Q: The target is a PEGA domain-containing protein from Acidobacteriota.

Target sequence: MSAQQQPWSGLEIETSFFPLSFFLYLCTPTIVIDGVANRRPWGKHNFQLEPGMHNVKIFFHYLFMSTCGFNQMNIVVQPNCVHRIKYEMGIFMFSPGTIREVPPPYRFQ

Starting minibinder: QPPPTLEEVVKGSKLYIEYLKAMPLPMGKPSKEKAIKKLEELIEMGEKAKSEEEKERVKRLIMEKLLSVFIFIGYNEMLIAKGLKPKEEFNQ

The predicted pose of the binder on its target:
Amino acid sequence: MSAQQQPWSGLEIETSFFPLSFFLYLCTPTIVIDGVANRRPWGKHNFQLEPGMHNVKIFFHYLFMSTCGFNQMNIVVQPNCVHRIKYEMGIFMFSPGTIREVPPPYRFQ
Amino acid sequence: QPPPTLEEVVKGSKLYIEYLKAMPLPMGKPSKEKAIKKLEELIEMGEKAKSEEEKERVKRLIMEKLLSVFIFIGYNEMLIAKGLKPKEEFNQ
């Protein structure tokens, strides 16, 4: 099947945790794109965005903890491209999760 | 991401116990030993669970205990980073 029949621009954001930290399944990460917060389960999520510069912040909450695993990055979204970002929370609560772009972006014809 | 099964939680918990034993964590030895003992008790309950209700309950208890240990270590890491003395016990 062709990947997409209607072109769009944006991000595929994957939030994950290191396997030893599997109990983080009990938490729900928040993905903030240009100040707009999106609560999403761990996993892959698509966000349609205008081409241009975007800021992505990722963290999760637990009980009285305000922001755990916080990290952020800027990314340039190209027209008719879906860029991929991977966030991974490690085994230390007060360390930032790692966040990176996973090249290459998917490009529509 | 699909929720972990009880089998996966039990297996992962045994690995987390090995991690606790092997690593120099900011967690006093009595607190570490108490946490390991509790986790081993919960794992045994999980291995013996028969009803789906009991399996789900034990799965949650194990994961909540692991998360409480994770928080205790993280809180002590924060205290150390601020130049403060880590706590010996932190029960939740």

A: Every structure and binding outcome here is a computed prediction, not a measurement.

Q: If the first candidate carries S13→A in the binder, what outcome would you anticipate?

A: Essentially no change in predicted binding. Serine and alanine at this spot in the first helix both only graze target F22, so the hydroxyl seems dispensable. The start remains the running best.

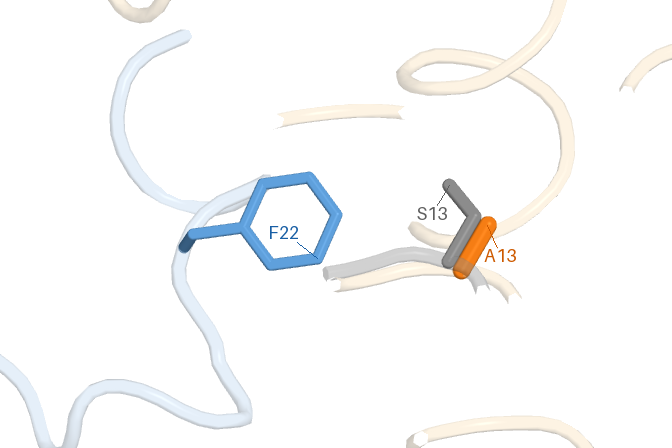
S13→A beside target F22, with the old side chain gray, the new one orange and the target blue. Here and below, any dashes link polar atoms that lie close in one sampled model; a bond that most other predictions lack is treated as absent in the text.

Q: What is the predicted consequence of F70→E?

A: Decline, and a large one. Binder F70, in the third helix, rests against target F23, L24, I91, F92 and M93. Glutamate yields no reliable pose, probably because this oily patch cannot compensate a buried charge.

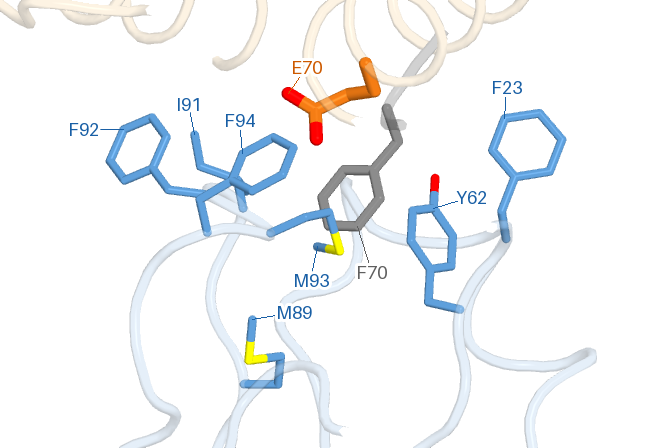
F70→E among target F23, I91, F92 and M93.

Q: Would P4→K with Y16→I likely compromise the binder's hold?

A: Yes, severely, with no dependable complex predicted. Binder P4, in the opening loop, lies against target Y25, and binder Y16, in the first helix, meets target L20 and F23. Losing either ring could be responsible.

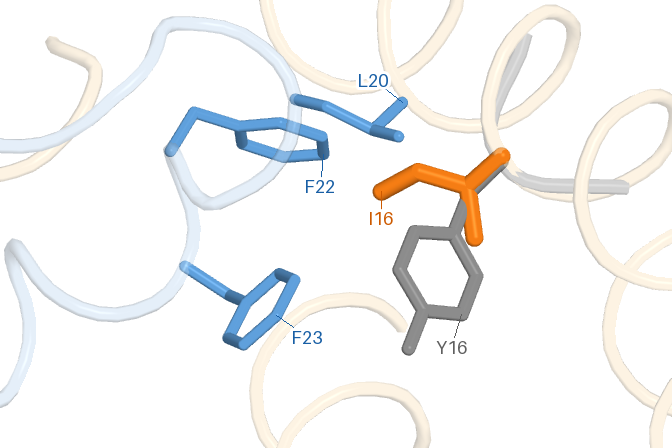
Y16→I, overlaid on the earlier pose, near target L20, F22 and F23.

Q: Is the candidate with L15→I and L67→K predicted to bind worse than the running best?

A: Yes, far worse, and its placement is uncertain. Binder L15 only brushes target L20, whereas binder L67 nestles against target F23, L26, C27 and Y62. A charge in that hydrophobic site is the likelier culprit, though the replacements are not separated.

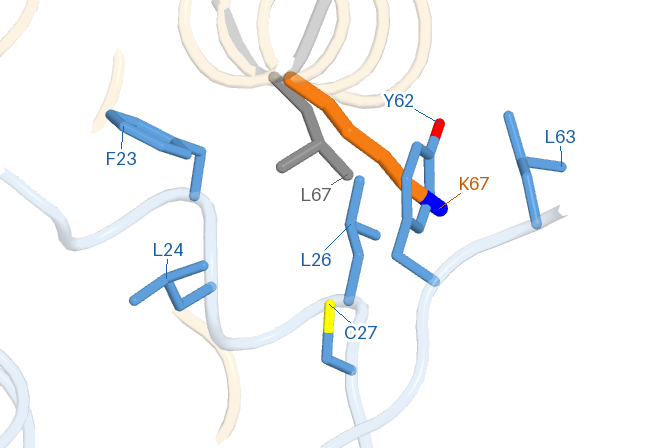
L67→K, overlaid on the earlier pose, near target F23, L26, C27 and Y62.

Q: Does L67→E improve predicted binding, or is it a liability?

A: It's a major liability, leaving no convincing pose. This third-helix site appears to need leucine's nonpolar bulk, which a carboxylate cannot supply.

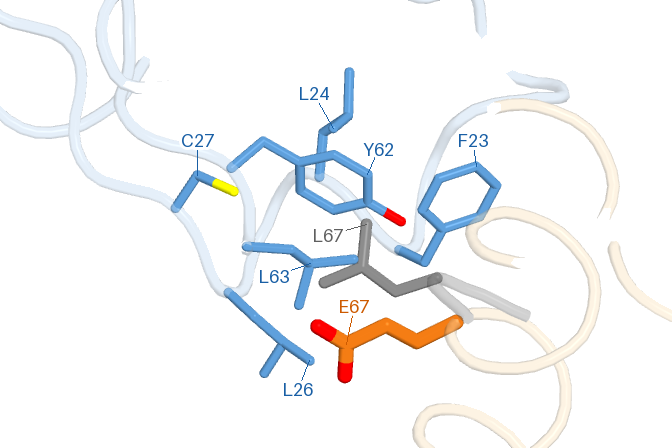
L67→E near target F23, L26, C27 and Y62.

Q: What happens when the binder carries M78→T?

A: Binding probably stays level. Threonine keeps methionine's contact from the third helix to target F94, so a long side chain seems unnecessary. Binder M63 loses touch with target Y25 at no evident cost. The replacement is not kept.

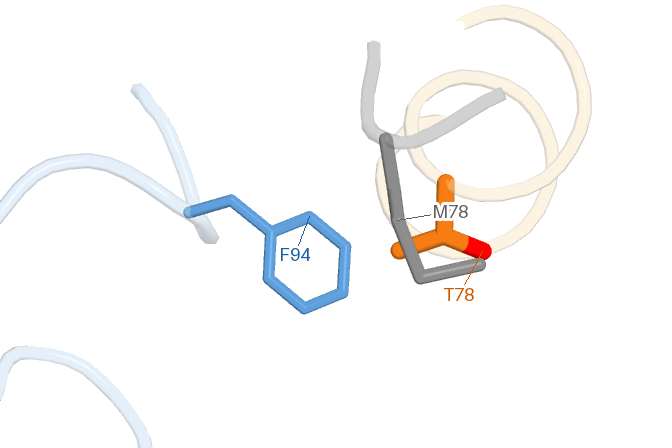
M78→T beside target F94.

Q: What would you anticipate from Q1→M together with I71→A?

A: A predicted improvement, making this the running best. Binder M1 keeps glutamine's backbone hydrogen bond and packing with target W42 and also reaches target S16 and F17. In the third helix, binder A71 retains target Y62 but gives up M93.

Elsewhere, binder P4 and Y16 gain target F22, and Y16 hydrogen-bonds to the backbone of target L20, while binder Y19 loses target L20 and I91. Extra terminal packing or easier seating of the helix could help, but neither replacement can be credited alone.

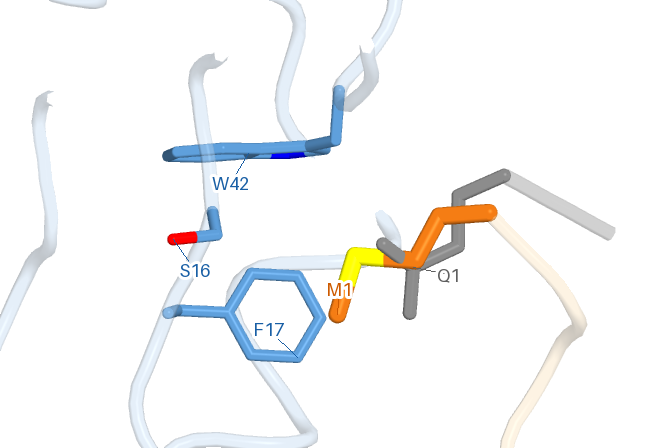
Q1→M with target S16, F17 and W42.

Q: How would you sum up the predicted effect of G74→V?

A: A steep decline. Binder G74, in the third helix, just skims target F94. Valine adds contacts with target M65 and M93, but binder P4 and Y16 lose target F22, and the Y16 hydrogen bond disappears. The added bulk may push the binder out of position.

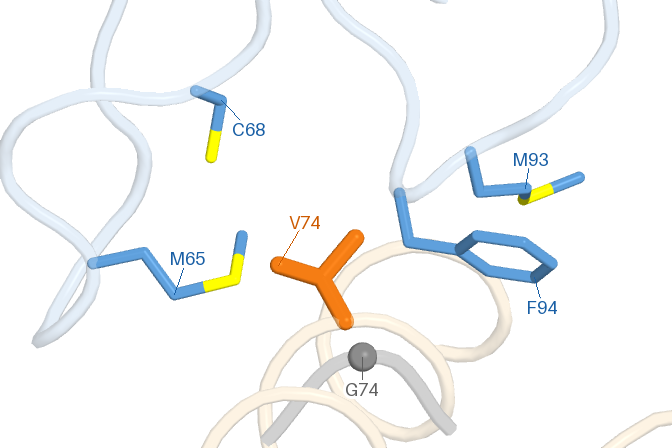
G74→V near target M65, C68, M93 and F94.

Q: Would P2→K likely weaken the hold?

A: Unlikely; it probably stays the same. Proline and lysine in this loop position both make only glancing contact with target Y25, so little seems at stake. The running best stands.

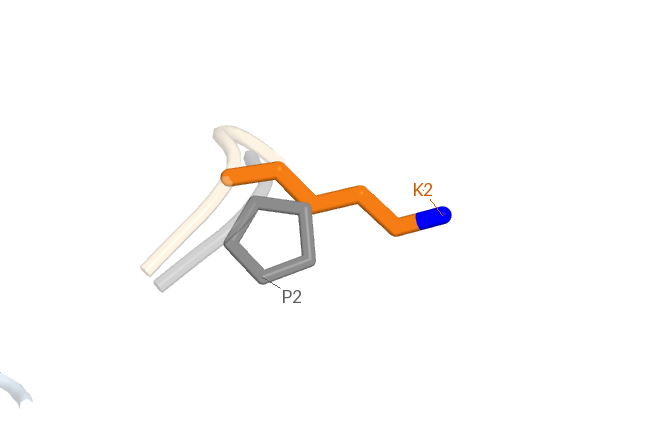
P2→K, with no target residue close enough to draw.

Q: Is the F70→Y candidate expected to bind worse than the running best?

A: No, better, and it is carried forward. In the design it comes from, binder F70 packs only against target F23. Tyrosine also covers target L24, I91, F92 and M93 and hydrogen-bonds to the backbone of target G90, plausibly anchoring the ring through its hydroxyl.

Binder Y19 regains target L20 and I91, and binder A71 reaches target M93. The recently gained F22 contacts and Y16 hydrogen bond are lost.

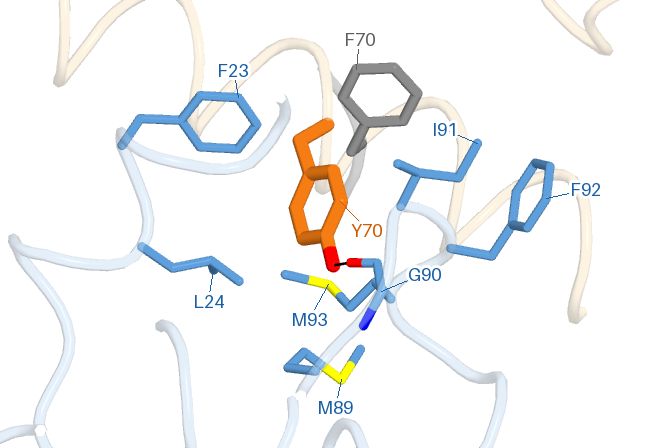
F70→Y with target F23, L24, G90, I91, F92 and M93.

Q: Is L66→F a predicted gain or a liability?

A: A serious liability. Like leucine at this third-helix position, phenylalanine touches target F22 and F23. However, binder Y70 shifts its hydrogen bond from target G90 to M93, and binder Y19 and A71 lose target L20 and M93, respectively. The larger ring may disturb the fit nearby.

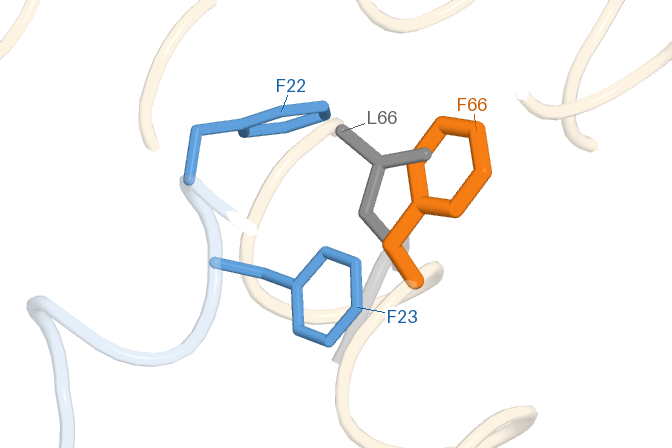
L66→F beside target F22 and F23.

Q: What happens with L66→Y and E77→A together?

A: Binding probably deteriorates sharply, and no trustworthy pose emerges. Binder E77 hardly reaches target F92, while binder L66 sits against target F22 and F23. The phenylalanine result casts suspicion on the ring at 66, without clearing E77→A.

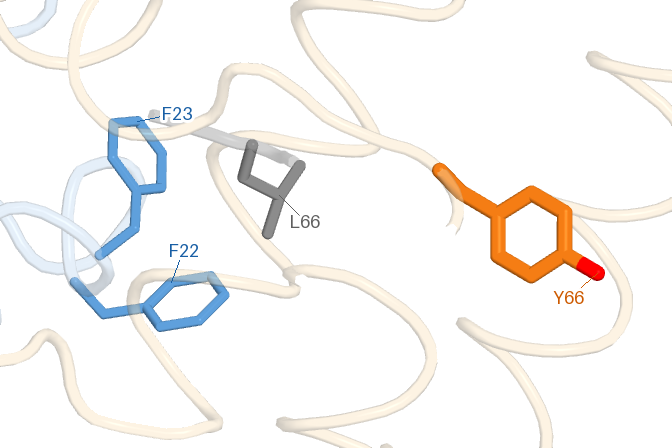
L66→Y, overlaid on the earlier pose, beside target F22 and F23.

Q: What would you anticipate from F90→I in the binder?

A: Essentially no predicted change. Neither side chain, in the binder's closing loop, makes lasting contact with the target. The running best stays.

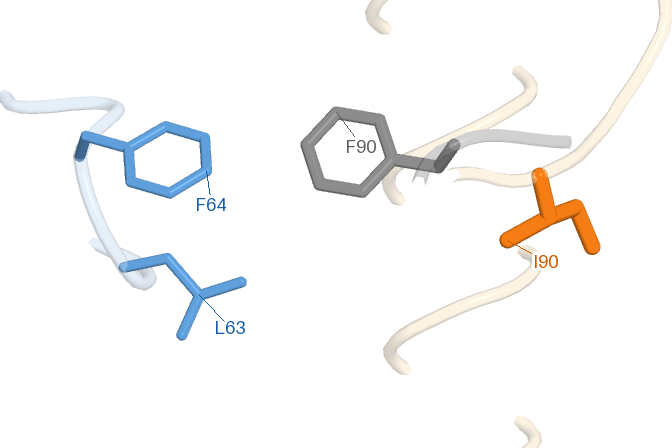
F90→I near target L63 and F64.

Q: And the predicted consequence of Y70→Q, briefly?

A: A large decline. Glutamine keeps target F23 and M93 but loses packing with L24, I91 and F92, and it hydrogen-bonds to the backbone of target I91 instead of G90. A hydrogen bond apparently cannot make up for the aromatic surface.

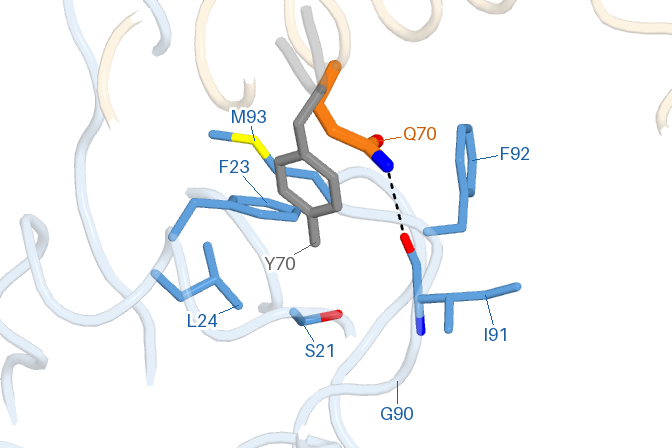
Y70→Q among target F23, L24, G90, I91, F92 and M93.

Q: Would L67→A likely compromise the hold?

A: Yes, badly, with no reliable pose predicted. A methyl group probably cannot fill the space leucine occupies among target F23, L26, C27 and Y62. Being nonpolar seems insufficient here.

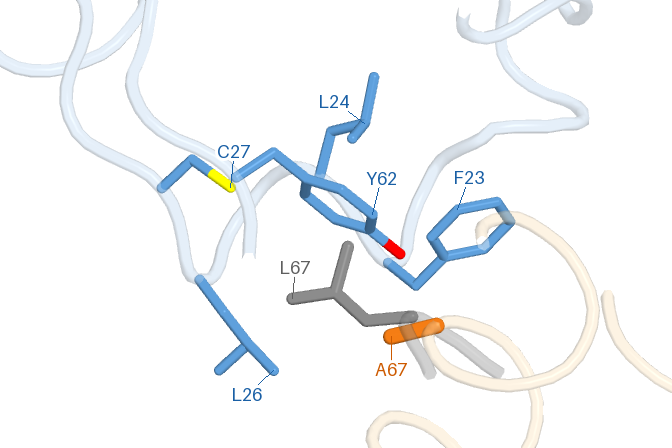
L67→A near target F23, L26, C27 and Y62.

Q: Is L66→I predicted to bind worse than the running best?

A: Yes, far worse. Isoleucine still meets target F22 and F23, but binder Y16 loses target L20 and F23, and binder Y19 loses target L20. Branching closer to the backbone may unsettle the first helix. With the aromatic results, this suggests leucine's particular shape matters.

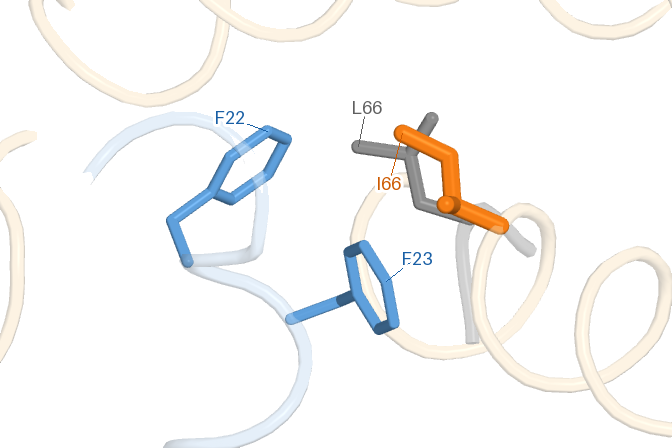
L66→I beside target F22 and F23.

Q: Do Y70→R and F90→L together help or harm predicted binding?

A: They harm it greatly. Arginine keeps target F23, F92 and M93 but loses packing with L24 and I91, and its hydrogen bond goes to the backbone of target I91 rather than G90. Binder residue 90 has no lasting contact either way, so swapping the ring for a charged chain is the likelier cause, though it is not isolated.

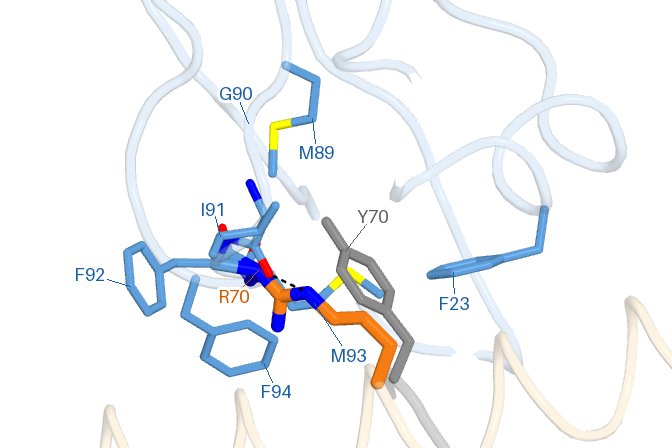
Y70→R among target F23, G90, I91, F92 and M93.

Q: What happens when the binder carries L67→V?

A: Binding probably deteriorates, though less than with alanine or glutamate. Valine keeps target F23 and Y62 but loses L26 and C27, suggesting that it fills only part of the site.

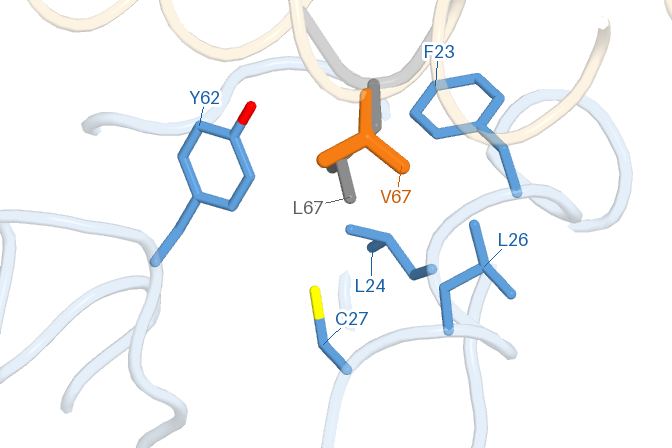
L67→V near target F23, L26, C27 and Y62.

Q: Which design comes out best overall?

A: The one carrying Q1→M, F70→Y and I71→A, which is predicted to bind far better than the start, with a confidently modelled interface.

Final sequence: MPPPTLEEVVKGSKLYIEYLKAMPLPMGKPSKEKAIKKLEELIEMGEKAKSEEEKERVKRLIMEKLLSVYAFIGYNEMLIAKGLKPKEEFNQ

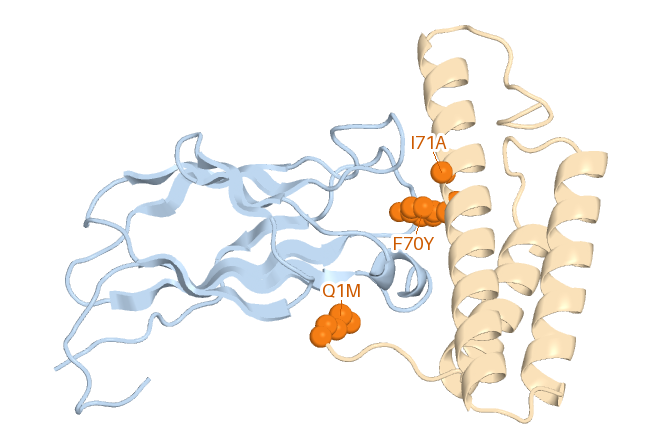
The final complex, with the target pale blue, the binder pale orange and the side chains that differ from the start as orange spheres.

Q: What does this target want from a binder?

A: The predictions favor a closely fitted hydrophobic face around target F23, carried mainly by the binder's third helix. They prefer leucine at 66 against target F22 and F23, leucine at 67 reaching target L26, C27 and Y62, and tyrosine at 70, covering target I91 to M93 and hydrogen-bonding to the G90 backbone.

Binder Y16 and Y19 add aromatic packing around target L20, while P3 and P4 meet target Y25. Methionine at 1 and alanine at 71 are favored as a pair. Binder positions 2, 13, 78 and 90 tolerate the single replacements tried.

The predictions argue against charged or shorter side chains at 67, nonaromatic polar ones at 70, rings or isoleucine at 66, and valine's bulk in place of glycine at 74.